Biochemist: How does a binder grip a patch crowded with arginine and lysine, whose long, charged side chains are content in water? This site spans helices and loops of an MGMT family protein from Archangium.

The target sequence is: MPTKRKTAPRTGKERKPEPPPPFPEAVRRAVRAIPRGEVRSYAQVALYAGRPGAARGVGRELKTLENVPWWRVIRSNGTLAPSVAVEQSRRLKAEGVGMEGEGTRWRVKR

The starting nanobody is: EVQLVESGGGLVQPGGSLRLSCAASGFTISSYYMAWFRQAPGKEREFVAESERGEPPSYGASVVGRFTMSRDDSKNTVYLQMNSLRAEDTAVYYCAAAYGEGPPEDADYWGQGTLVTVSS

Structural biologist: Every structure and binding effect here is computed rather than measured. Numbering runs sequentially along each chain, without an antibody scheme. Initially, the nanobody's CDR3 reaches the target's R56, R75, S76 and S83, while CDR1, CDR2 and the framework gather around its R56 and R60. Each trial makes replacements in the incumbent, the best nanobody so far.

Biochemist: What does the first trial, E52R+D106I, do?

Structural biologist: It brings a large predicted loss, with no reliable pose. E52 in CDR2 only grazes target G53, but D106 in CDR3 hydrogen-bonds to target S83. Isoleucine's side chain cannot do that, and arginine may be repelled by this positive surface.

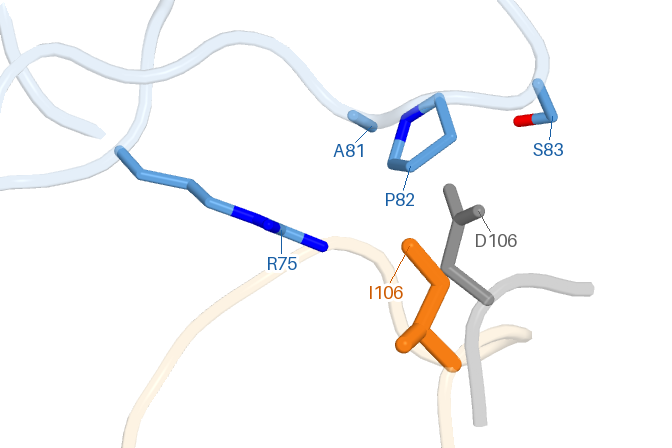
D106I is shown near target R75, A81, P82 and S83, with the old side chain gray, the new one orange and target residues blue. The close-ups each come from a single predicted structure, whose polar contacts are dashed; the text goes by what most predictions agree on, which may be fewer bonds.

Biochemist: And Y33D+A107N?

Structural biologist: That ranks far worse, and its placement is uncertain. Y33 in CDR1 lies against target R56, which A107 in CDR3 merely brushes. Aspartate offers a complementary charge, but perhaps cannot replace the ring's broad surface.

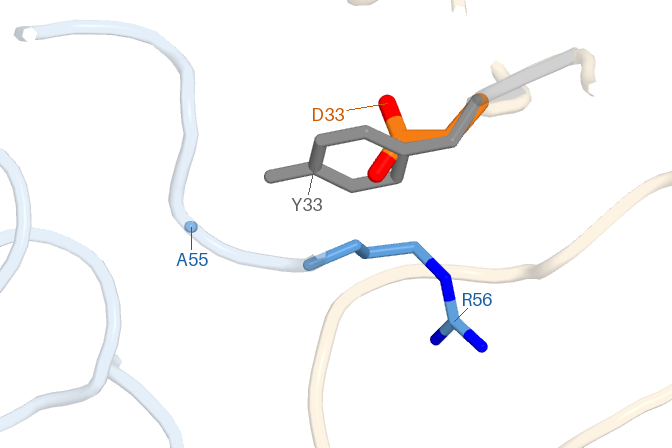
Y33D is overlaid on the earlier pose beside target A55 and R56.

Biochemist: What about E101Y+E105V, both in CDR3?

Structural biologist: The pair is predicted to be very harmful, leaving no dependable pose. E101 nestles against target Y42 and A55 and hydrogen-bonds to R75 and S76, while E105 forms a salt bridge with target K63. Tyrosine may fit poorly, but both carboxylates disappear together.

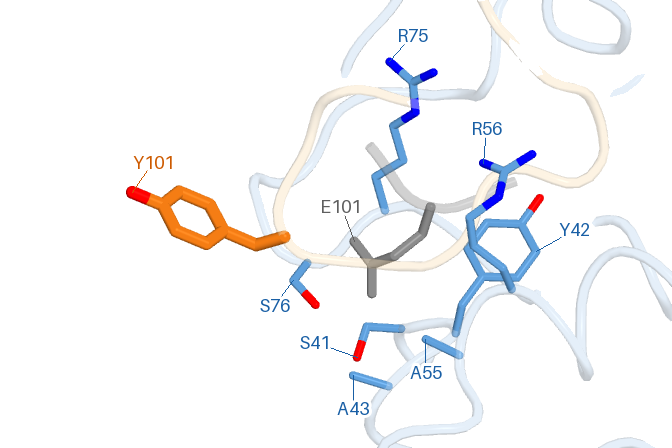
E101Y is superimposed on the earlier pose among target Y42, A55, R75 and S76.

Biochemist: How does Y33L+G102E fare?

Structural biologist: It is far inferior by the score, with no credible placement. The ring against target R56 goes, and G102 in CDR3, which skims target Y42, R56, G59 and A81, acquires a side chain that may lack room.

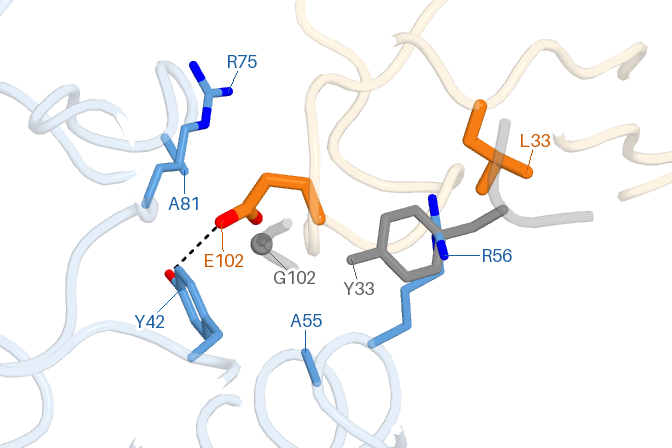
G102E and Y33L appear with target Y42, R56 and A81.

Biochemist: Next, E50W+D106S?

Structural biologist: It is predicted to diminish binding sharply, and the pose is unresolved. E50 in CDR2 forms salt bridges with target R56 and R60, which bulky, neutral tryptophan cannot. Serine can hydrogen-bond, but may not reproduce D106's hold on target S83.

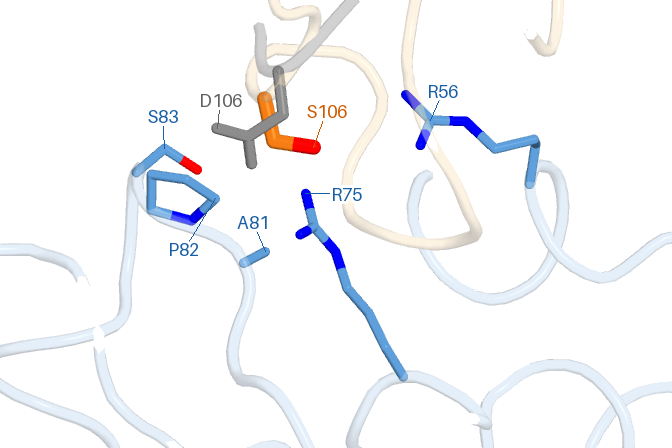
D106S is drawn near target A81, P82 and S83.

Biochemist: And Y33I+E105D?

Structural biologist: It ranks much worse, though a pose survives. I33 still touches target R56, but the shorter D105 loses target K63 and S83. Binder F47 and E50 also let go of target R60, so the disturbance spreads.

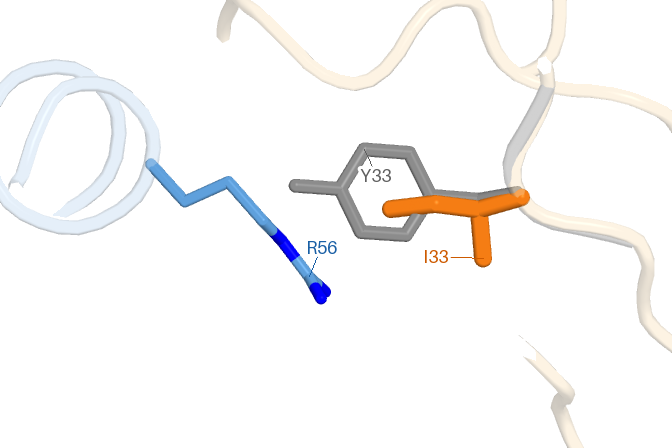
Y33I is shown beside target R56, with the old binder laid onto the new pose.

Biochemist: What happens with Y33V+A98E?

Structural biologist: There is a large predicted loss. In CDR3, E98 turns alanine's simple contact with target R56 into a salt bridge, and V33 still touches that arginine. However, binder E50 no longer rests against R56, nor F47 against target R60. A new ion pair does not guarantee a better interface.

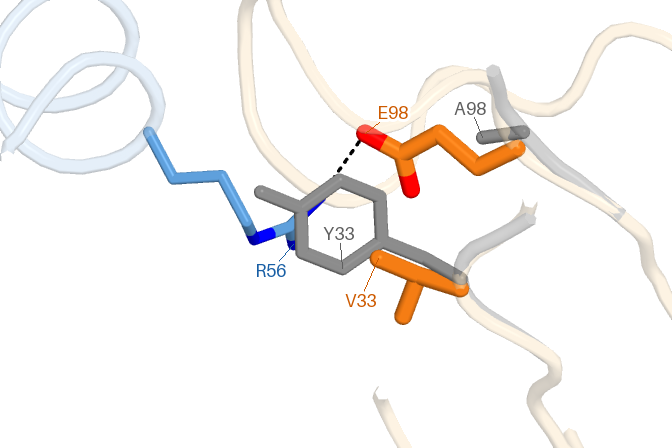
Y33V and A98E appear with target R56, the old binder overlaid on the new pose.

Biochemist: How about E50Q+E101L?

Structural biologist: It is predicted to be severely harmful, with no trustworthy pose. Glutamine keeps E50's shape without the charge that pairs with target R56 and R60. Leucine lacks the oxygens E101 offers target S76. Either could matter.

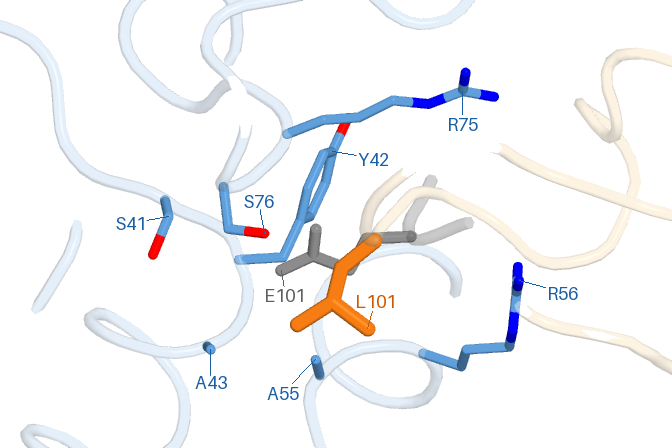
E101L is shown among target Y42, A55, R75 and S76.

Biochemist: And Y33M+D106T?

Structural biologist: This ranks far below the incumbent and cannot be placed with confidence. Flexible methionine may support target R56 less well than a flat ring, and threonine may miss aspartate's bonds to target S83.

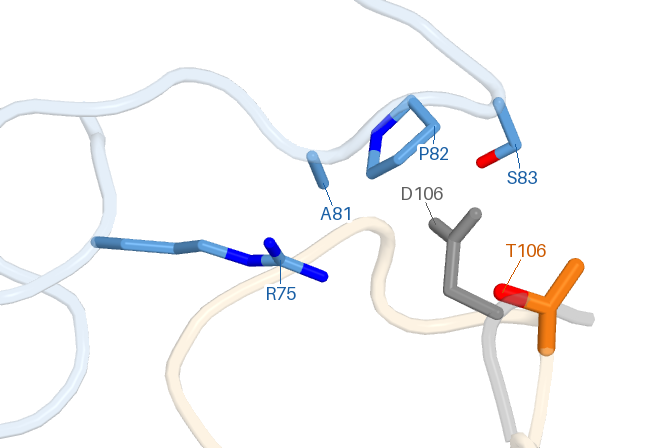
D106T is laid onto the earlier pose near target A81, P82 and S83.

Biochemist: What does S58D+G100D do?

Structural biologist: It brings a predicted gain and becomes the incumbent. In CDR2, S58 hardly reaches target R60, whereas D58 forms salt bridges with both R51 and R60. In CDR3, D100 keeps glycine's backbone hydrogen bond to target R56 and adds a salt bridge with R75. Both seem to add complementary charge without sacrificing a working side chain, though their shares are unknown.

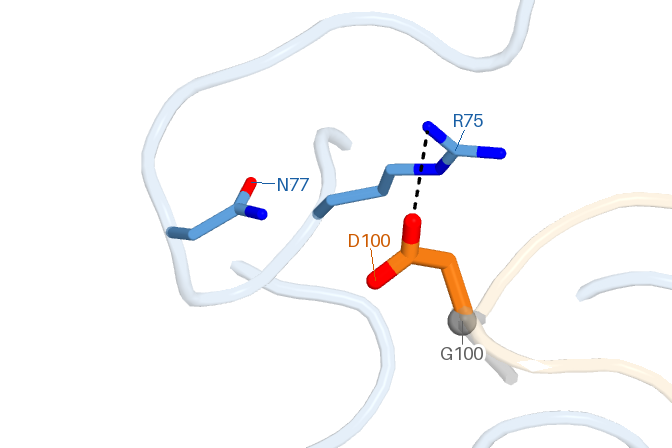
G100D is drawn beside target R75 and N77.

Biochemist: From there, Y33I+D100G?

Structural biologist: That is much inferior by the score. Restoring glycine keeps the backbone bond to target R56 but removes the pairing with R75. I33 still touches R56, yet binder E50 loses its salt bridge there, so the loss cannot be pinned on position 100 alone.

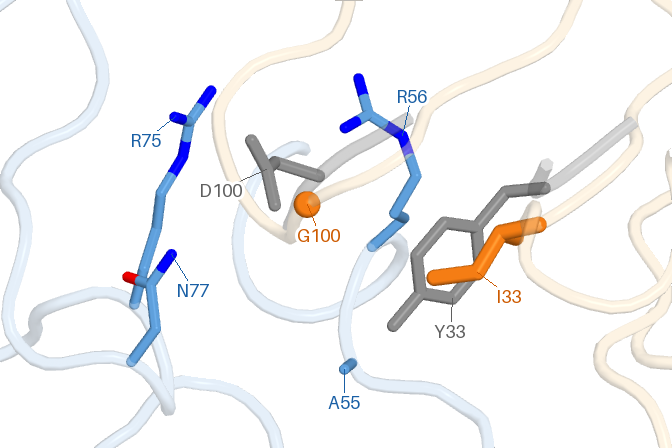
D100G and Y33I appear with target R56 and R75.

Biochemist: And E101A+G102T?

Structural biologist: It is predicted to diminish binding greatly, and the pose shifts. A101 still meets target Y42 and A55 but loses glutamate's hydrogen bonds to R75 and S76. T102 bonds to target R75, whereas glycine's backbone bonds to R56. Framework F37 and F47 leave target R60, suggesting a poorer overall seating.

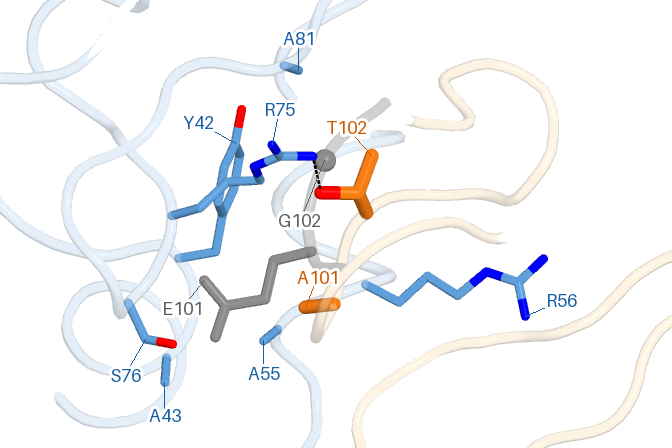
E101A and G102T are shown among target Y42, A55, R56, R75 and S76.

Biochemist: What about Y99R+E105L, in CDR3?

Structural biologist: It ranks better, and both replacements are carried forward. Position 99 has no lasting target contact before or after, and L105 gives up the salt bridge with target K63, so that bridge appears dispensable. Binder E52 gains contacts with target A54 and R56. The loop may resettle, but the replaced residues' own contacts do not explain the gain.

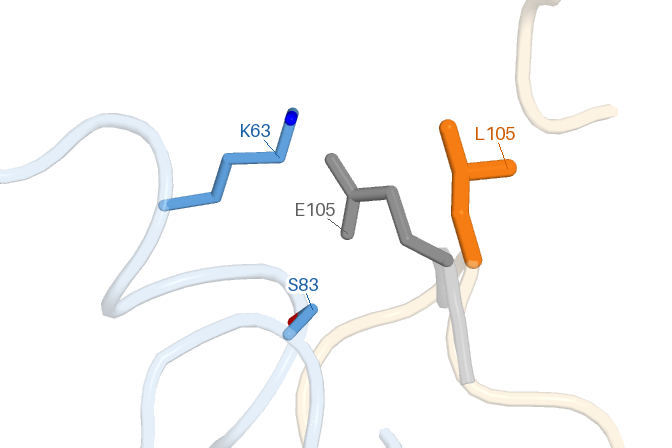
E105L is drawn with target K63 and S83.

Biochemist: Then E101R+D106F?

Structural biologist: The predicted loss is large, with no convincing pose. Arginine reverses the charge where E101 bonds to target S76, close to R75. Phenylalanine removes the carboxylate that D106 presents to target S83.

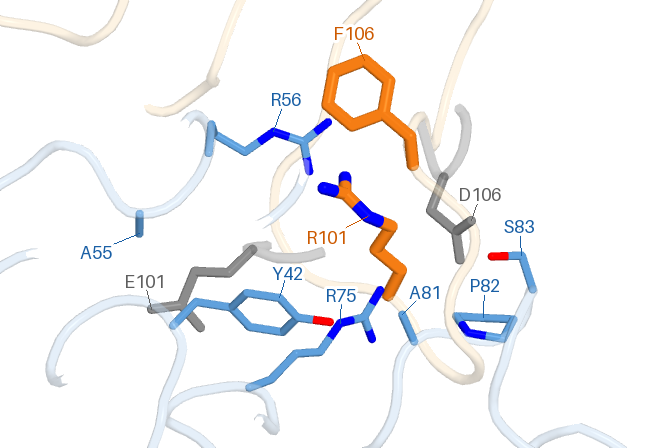
E101R and D106F are overlaid on the earlier pose near target Y42, R75 and S83.

Biochemist: How does E52V+R53M, in CDR2, compare?

Structural biologist: It is predicted to be helpful and becomes the incumbent. V52 rests against target G53 and A54, giving up glutamate's bonds to the R56 and G57 backbone and its salt bridge with R60. M53, like the arginine, only grazes target G53. Binder P103 and D106 gain backbone bonds to target R56. A compact nonpolar contact and one less positive side chain may suit this loop, but neither is tested alone.

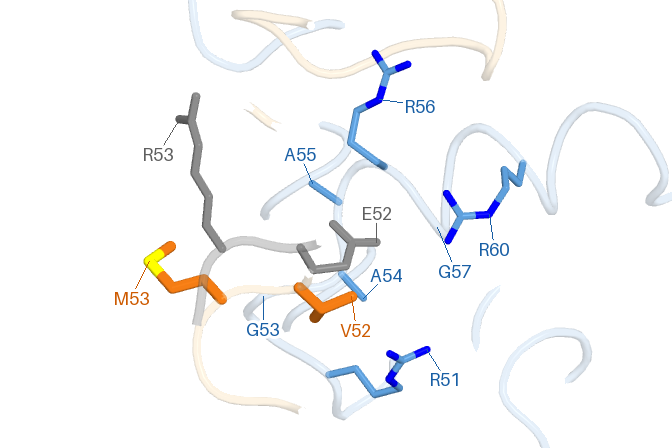
E52V and R53M appear with target G53, A54, R56 and R60.

Biochemist: And P103R+D106I?

Structural biologist: It ranks far worse and yields no reliable pose. P103 in CDR3 sits against target A81 and V84 while its backbone bonds to R56. Arginine probably loosens the loop and adds unwelcome charge, and isoleucine again removes the polar side chain facing target S83.

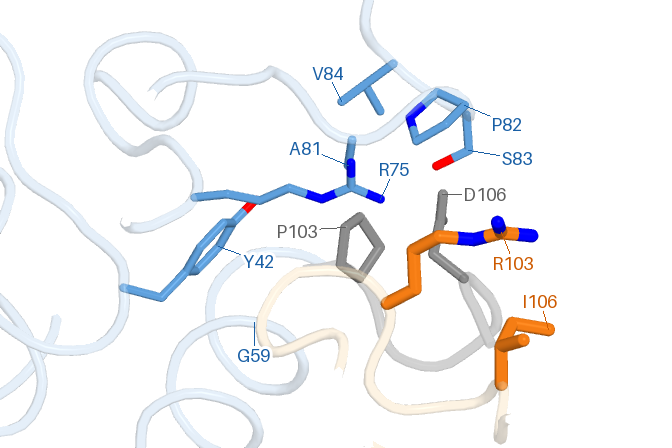
P103R and D106I are shown near target A81, S83 and V84.

Biochemist: What of Y33Q+E101K?

Structural biologist: It is predicted to be strongly harmful, with the placement uncertain. Glutamine removes the ring from target R56, and lysine puts a positive hydrogen-bond donor where glutamate accepts bonds from target S76.

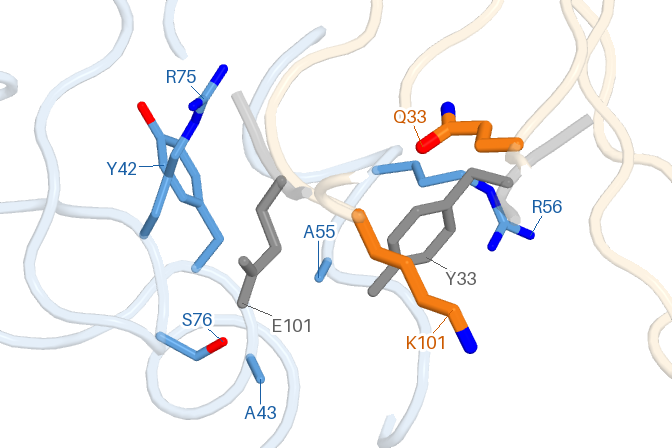
E101K and Y33Q are drawn with target Y42, R56, R75 and S76.

Biochemist: And D58M+D100S?

Structural biologist: That is far inferior by the score. M58 finds target F23 and A54 but forfeits the salt bridges with R51 and R60, and binder E55 loses its bridge to R51 too. S100 retains the incumbent's contacts with target R56 and R75, which points toward position 58 without isolating it.

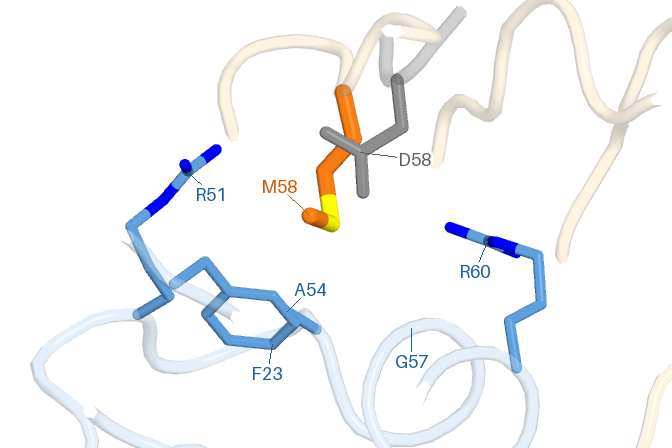
D58M is shown among target F23, R51, A54 and R60.

Biochemist: Which design is best overall?

Structural biologist: The one carrying E52V+R53M+S58D+Y99R+G100D+E105L, which ranks far better than the start and has a confidently predicted interface.

Its sequence is: EVQLVESGGGLVQPGGSLRLSCAASGFTISSYYMAWFRQAPGKEREFVAESVMGEPPDYGASVVGRFTMSRDDSKNTVYLQMNSLRAEDTAVYYCAAARDEGPPLDADYWGQGTLVTVSS

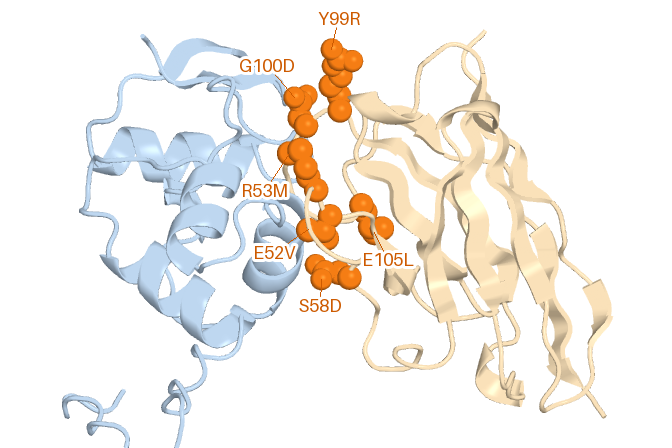
The final complex shows the target pale blue, the binder pale orange and side chains differing from the start as orange spheres.

Biochemist: So what does this target want?

Structural biologist: The predictions favor well-placed carboxylates: binder E50 for target R56 and R60, E55 and D58 for R51, with D58 also reaching R60. E101 and D106 supply hydrogen bonds to target S76 and S83, and D100 lies against R75, although its salt bridge does not persist. They also favor aromatic Y33 and F47 against target R56 and R60, compact V52 against G53 and A54, and a CDR3 that keeps G102, P103 and P104, its backbone bonding to R56.

Avoid stripping those carboxylates, putting positive charge at binder position 101 or 103, or replacing Y33, remembering that all this evidence comes from paired replacements. Not every salt bridge needs keeping, since the predictions improve in trials that surrender those of E52 and E105.